Changing a nanobody against a bacterial nucleotidyltransferase domain

The target is a bacterial nucleotidyltransferase domain-containing protein: MIPATGKTQVERVVRAFAEELVKRLGGQIYEVIWYGSTARGDAEEESDIDVAVICQSDDAKAEDFIWTIASEFGLEHDTFLDVRVISGERFYGEWGQLSYLAEDIQKEGIPIWKRSERATATN

The starting nanobody, numbered sequentially along its chain, is: QVQLVESGGGLVQPGGSLRLSCAASGFTLSNAVMGWYRQAPGKQRELVARFTFNGLTRYADSVKGRFTISGDNAKNTVYLQMNSLKPEDTAVYYCNAYVARRGEYLYFEKYWGQGTQVTVSS

Backbone model:
């Protein structure tokens, strides 16, 4: 488990995770955002690492693939990457405007990866 | 409702063996990352072994080669086989699960069992 005091180490893990996601999924990944207590710097010991993955599709196949990679990184770094896999349609659309979770991610999150061609407005 | 029930703890002499069981209900093992943690008196809780839904395992350095984590999907139960036990293995052992949930987005819910005592003493 990654010690709670290691904010720089946590950032390295999340950046490596985002890099692998983009390598494997390419343009399907819109954003990877590190958020929650580890990103704020107030994580307690044994805190999980909260990561939002905004992607083109949140069908089960995409979610399983992202979860698999997150689980492998968590194992390698003795931690758990507590991922939220959210479609761009939801995150950039009406759900994203009304959701307290989306608001927290957008306001408190540290952007780790962002595609330059992020999805336009959703319907 | 999710429950994790550990069993199999007890008193054993150094060099002995125990097998811990964690019976899960309210989710299937294929939807979770399962683990065993332990906490000795006055120490921080530490990971012992982890078992992912896709069959990957990880062990703490202190238990590698002595402990084996495994799952039985039919019984929805995770096991920790502990061999060559040492006094340093004395602790309360907790089963842990990160259960995948799907709704508006994928997320995880974390659960802990109540723990089972393992005591290794002459």
């Amino acid at each position: 488990m990654i010690p709670a005091t290691g904010k720089t180490q946590v950032e390295r893990v999340v950046r490596a995770f985002a890099e692998e996601l983009v390598k494997r999924l390419g343009g399907q990944i819109y954003e990877v955002i590190w958020y929650g207590s580890t990103a704020r710097g107030d994580a307690e010991e044994e805190s999980d690492i909260d990561v939002a993955v905004i992607c083109q599709s949140d069908d089960a196949k995409a979610e399983d693939f992202i979860w698999t990679i997150a689980s492998e990184f968590g194992l390698e770094h003795d931690t758990f990457l507590d991922v939220r896999v959210i479609s761009g349609e939801r995150f950039y659309g009406e759900w994203g405007q009304l959701s307290y979770l989306a608001e927290d991610i957008q306001k408190e999150g540290i952007p780790i990866w962002k595609r330059s061609e992020r999805a336009t407005a959703t319907n | 409702q999710v429950q994790l029930v550990e069993s199999g703890g007890g008193l054993v002499q150094p060099g002995g063996s125990l097998r811990l069981s964690c019976a899960a209900s309210g989710f299937t093992l294929s939807n979770a990352v399962m683990g065993w943690y332990r906490q000795a008196p006055g120490k921080q809780r530490e990971l012992v072994a982890r078992f992912t839904f896709n069959g990957l395992t990880r062990y703490a350095d202190s238990v590698k080669g002595r402990f084996t984590i495994s799952g039985d999907n039919a019984k929805n139960t995770v096991y920790l086989q502990m061999n060559s036990l040492k006094p340093e293995d004395t602790a309360v052992y907790y089963c842990n699960a990160y259960v995948a949930r799907r709704g508006e987005y994928l997320y995880f819910e974390k659960y802990w069992g109540q723990g089972t005592q393992v005591t290794v003493s002459s």

All structures and outcomes here are computed predictions, untested by experiment.

The first variant changes Y to F at position 105 in CDR3, where tyrosine lies against the target's R84, I86, W95 and L101. Is this predicted to improve on its parent, the starting design? No, it is a step backward. Phenylalanine keeps only W95 and L101, and the binder's L106 trades its backbone pairing with target V85 for a bond to E63. The hydroxyl may help position the loop.

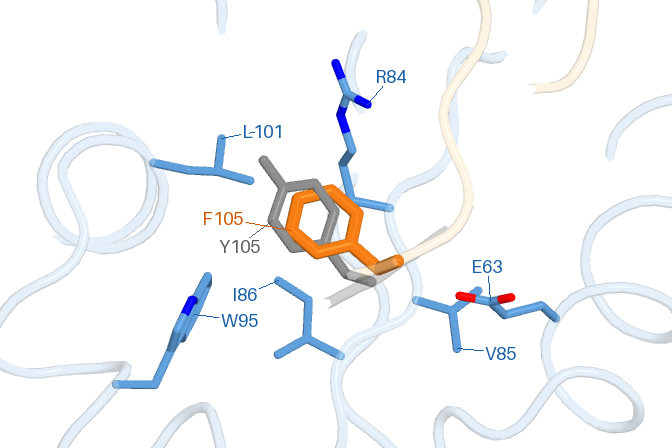
Y to F at position 105 is shown near target R84, I86, W95 and L101, with the old side chain gray, the new one orange and target residues blue. In every panel, a dashed line is a polar contact in that particular model; some don't hold up in repeat predictions, and the text doesn't count them.

In CDR2, the binder's F53 rests against target W67 and T68. Is F to Y at position 53 predicted to bind more strongly or more weakly than the parent? Neither; it is about on par. Tyrosine keeps W67 and hydrogen-bonds to T68, apparently an even trade, and the parent stays.

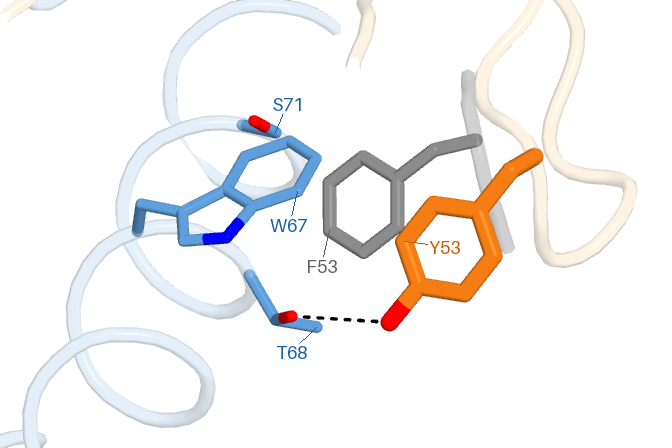
F to Y at position 53 is shown with target W67, T68 and S71.

Y to R at position 107 replaces a CDR3 ring that leans on target R84. Where does the variant stand in predicted binding? Far behind the parent. It cannot be placed reliably on the target, so the cause is uncertain, but repulsion between the arginines is plausible.

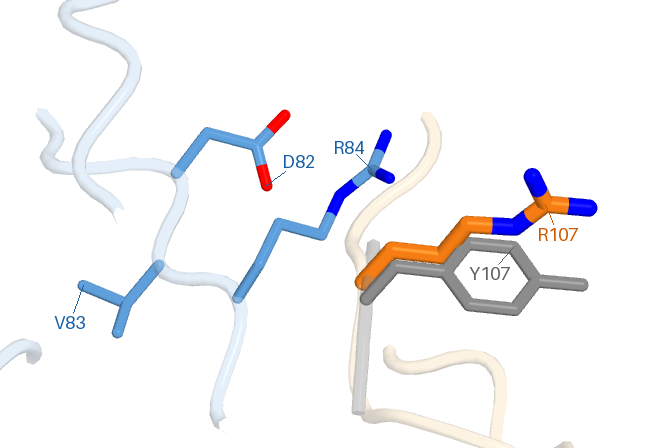
Y to R at position 107 is shown with target D82, V83 and R84.

The binder's Y98, in CDR3, touches target F80 and hydrogen-bonds to D48. Would you keep or drop Y to K at position 98? Keep it; predicted binding improves, and this becomes the parent. Lysine retains F80 and gives up D48, while the binder's K110 gains a salt bridge to target D82. Positive charge probably suits this acidic neighborhood, even without a salt bridge of its own.

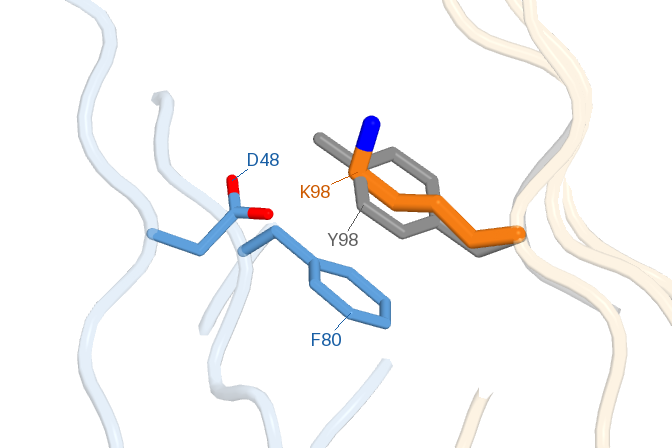
Y to K at position 98 is shown with target D48 and F80.

K to E at position 98 reverses the charge of that side chain beside target F80. Is predicted binding tightened or loosened? Greatly loosened, by the look of it, and no dependable bound arrangement emerges. Target D48 and D82 likely repel glutamate, which fits the order of preference here: lysine, tyrosine, then glutamate.

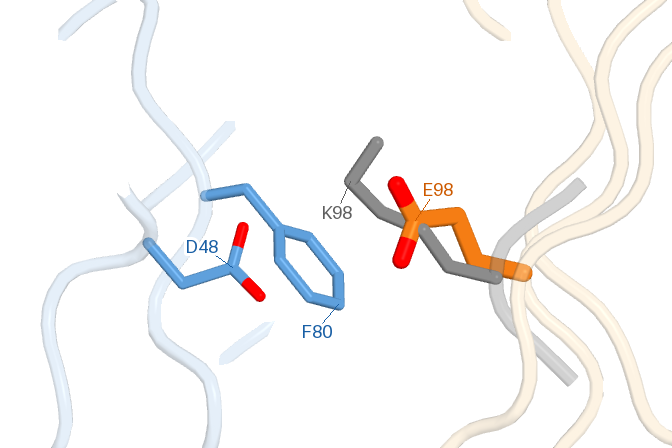
K to E at position 98 is shown with target D48 and F80.

In CDR2, the binder's R58 lies along target L75 and E76, hydrogen-bonds to their backbone and forms a salt bridge with D78. Is R to L at position 58 a predicted improvement? No, it is a large step backward. Leucine holds only L75, and the binder's F108 loses target V83. Hydrophobic contact evidently cannot replace arginine's polar bonds.

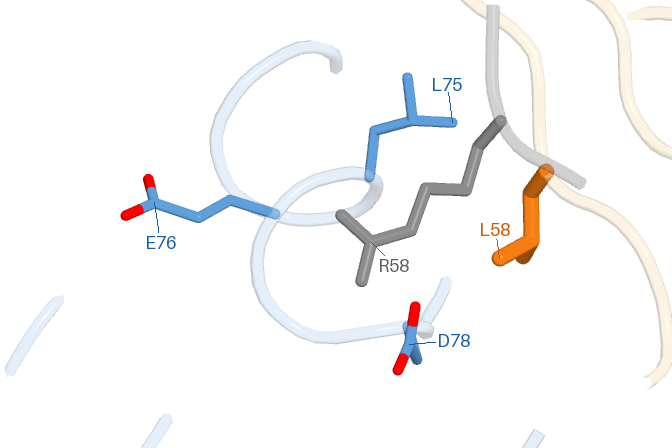
R to L at position 58 is shown with target L75, E76 and D78.

A to K at position 100 lengthens a small CDR3 residue that touches target W67. Is the modelled binding stronger or weaker? Stronger, so the change joins K98 in the parent. Lysine stays against W67 and reaches D64 for a salt bridge, likely serving the ring with its carbon chain and the acid with its tip. The binder's N54 and F108 also gain target E72 and D82, respectively, though its V33 and T52 slip from target F80 and L75.

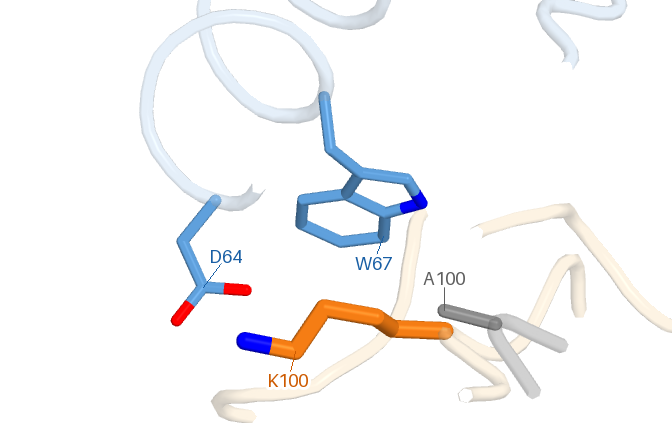
A to K at position 100 is shown with target D64 and W67.

The binder's R102, also in CDR3, touches target A60 and forms salt bridges with E63 and D64. Where does R to L at position 102 stand in predicted binding? Behind the parent. Leucine only grazes E63, and the binder's F108 loses target V83. Removing the charge that matches these acids is the likely cost.

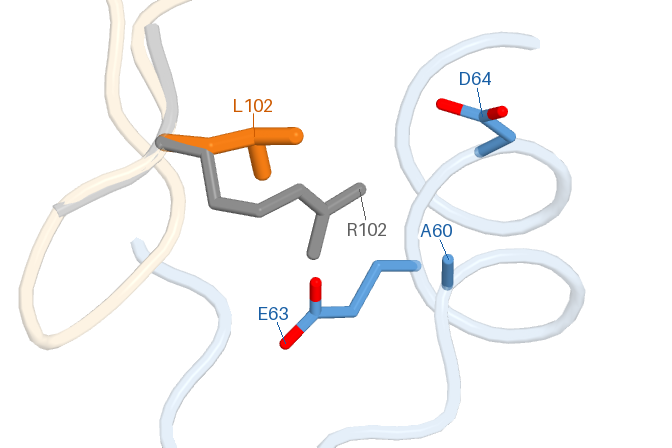
R to L at position 102 is shown with target A60, E63 and D64.

N to R at position 31 alters a CDR1 residue that just brushes target W67. Would you keep it or drop it? Drop it; predicted binding suffers. Arginine finds no lasting partner. The binder's T52 regains target L75, but its L56, R102 and F108 lose target E72, D64 and D82, respectively. Added positive charge seems no help where it unsettles existing contacts.

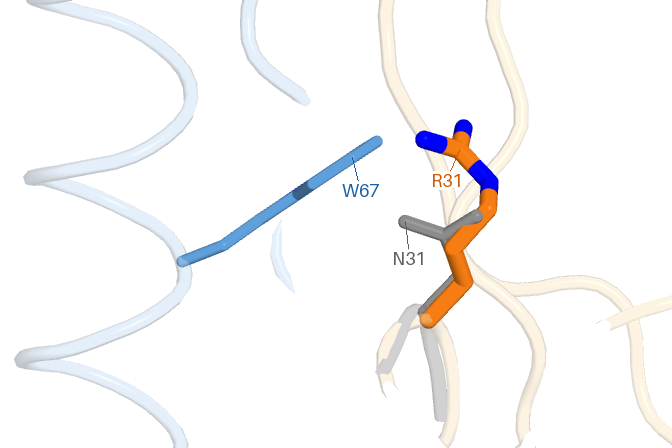
N to R at position 31 is shown with target W67.

The binder's E104, in CDR3, lies against target R90, bonds to it through its own backbone and hydrogen-bonds to W95. With E to M at position 104, is modelled binding tightened or loosened? Seemingly neither, and glutamate stays. Methionine preserves the R90 contacts and rests against W95. The backbone bond may matter more than the side chain's charge.

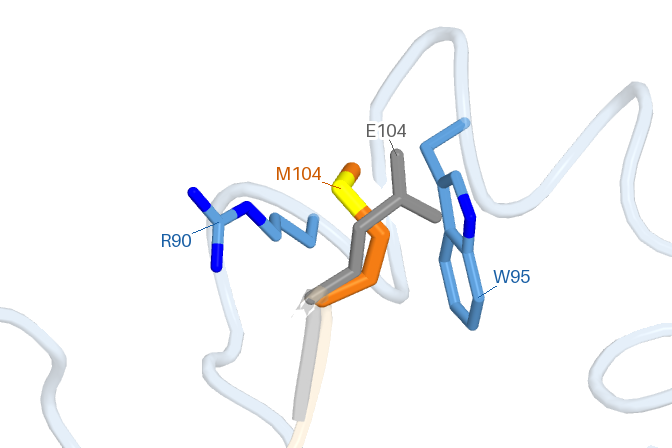
E to M at position 104 is shown with target R90 and W95.

A to L at position 32 enlarges a CDR1 residue in faint contact with target W67. Is this predicted to improve on the parent? No, it is a large step backward. Leucine gets no better hold on W67, and the binder's F53 loses that ring. The extra bulk may displace the neighboring loop.

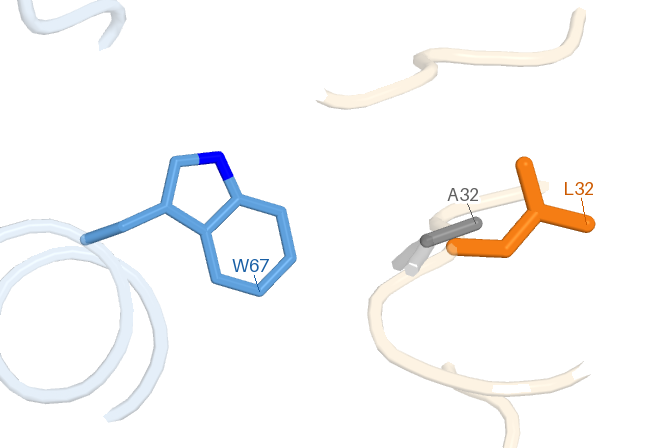
A to L at position 32 is shown with target W67.

In CDR3, the binder's L106 nestles against target E63, W67 and V85, pairing backbone to backbone with V85. Is L to R at position 106 predicted to be stronger or weaker? Far weaker, with no trustworthy placement on the target. Despite the acids nearby, a long charged side chain probably fits this partly hydrophobic site poorly.

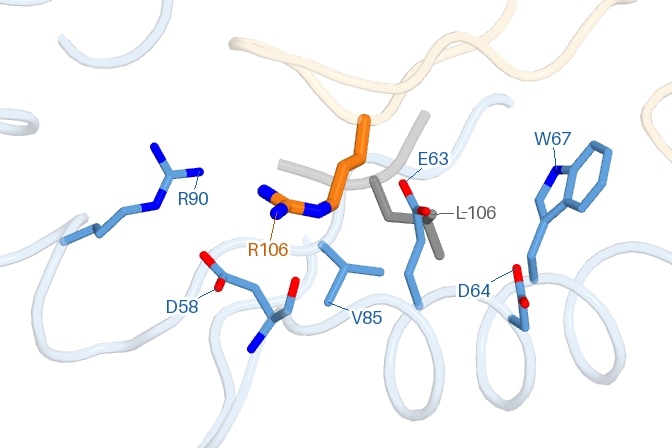
L to R at position 106 is shown with target E63, D64, W67 and V85.

F to Y at position 53 returns, now in the parent carrying K98 and K100, where phenylalanine still contacts target W67 and T68. Where does it stand in predicted binding? About level with the parent, which is retained. This time tyrosine makes no persistent target contact, while the binder's T52 regains target L75. The contacts do not readily explain the tie.

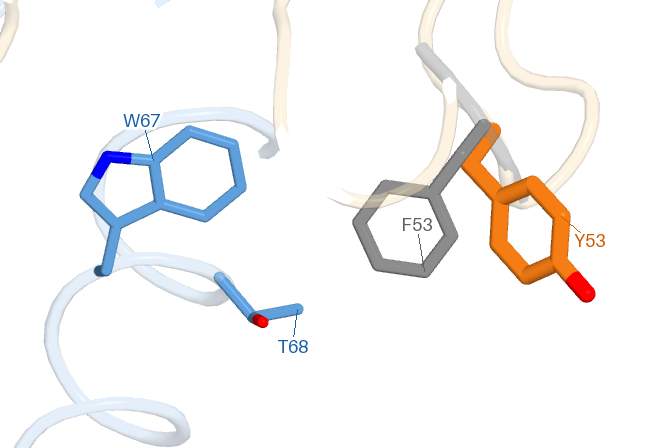
F to Y at position 53 is shown with target W67 and T68.

The binder's T52, in CDR2, only skims target L75. Would you keep or drop T to L at position 52? Keep it; predicted binding improves, making this the parent. Leucine settles against S71 and E72, probably filling space along the target helix that threonine leaves open.

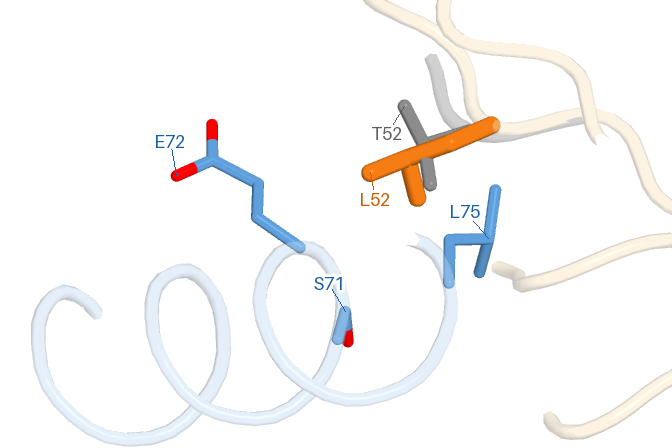
T to L at position 52 is shown with target S71, E72 and L75.

L to R at position 52 replaces that leucine against target S71 and E72. Is predicted binding tightened or loosened? Much loosened, it appears. Arginine touches W67 and L75, hydrogen-bonds to S71 and forms a salt bridge with E72. Other contacts appear too, but the binder's N54 loses its bond to target E72. The contacts alone do not explain so large a fall; confining a bulky charge here may cost more than it returns.

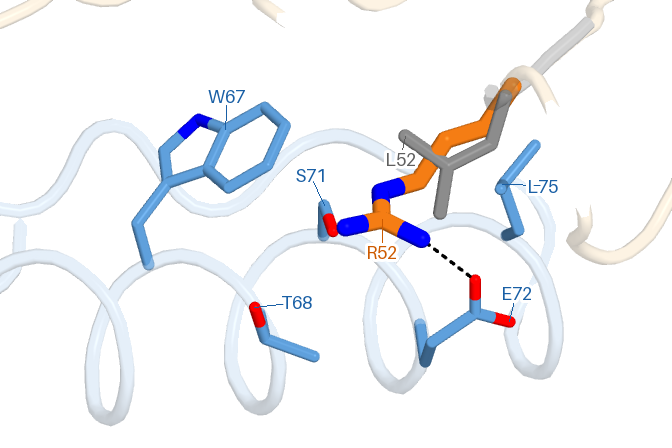
L to R at position 52 is shown with target W67, S71, E72 and L75.

The best design overall carries Y to K at position 98, A to K at position 100 and T to L at position 52, and is predicted to bind far better than the start: QVQLVESGGGLVQPGGSLRLSCAASGFTLSNAVMGWYRQAPGKQRELVARFLFNGLTRYADSVKGRFTISGDNAKNTVYLQMNSLKPEDTAVYYCNAKVKRRGEYLYFEKYWGQGTQVTVSS

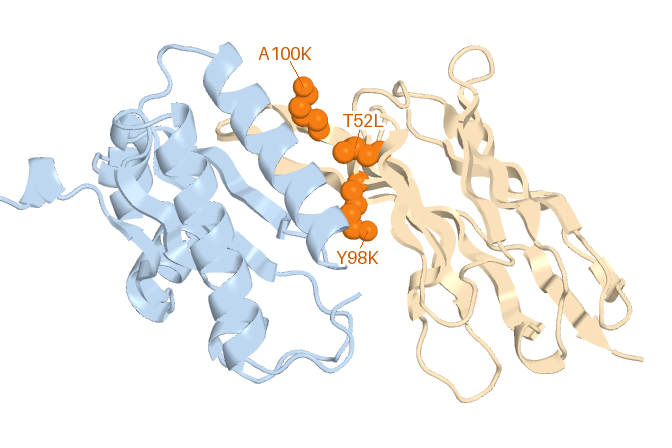
The whole final complex is shown with the target pale blue, the binder pale orange and side chains that differ from the start as orange spheres.

What does this target want from a binder? The predictions favor well-placed positive charges facing its acidic surface: binder K98 beside target F80, K100 reaching D64, R102 at E63 and D64, and K110 at D48 and D82. They also favor arginine at binder position 58, bonding to the backbone of target L75.

Among these charges, they favor hydrophobic and aromatic side chains: binder L52 against the helix at target S71 and E72, L106 paired with V85, Y105 against R84, I86, W95 and L101, and F108 against W67 and F80. Binder position 53 tolerates phenylalanine or tyrosine, and 104 glutamate or methionine. The changes they disfavor are an acid at binder position 98, leucine at 32, 58 or 102, loss of the hydroxyl at 105, and arginine at 31, 52, 106 or 107.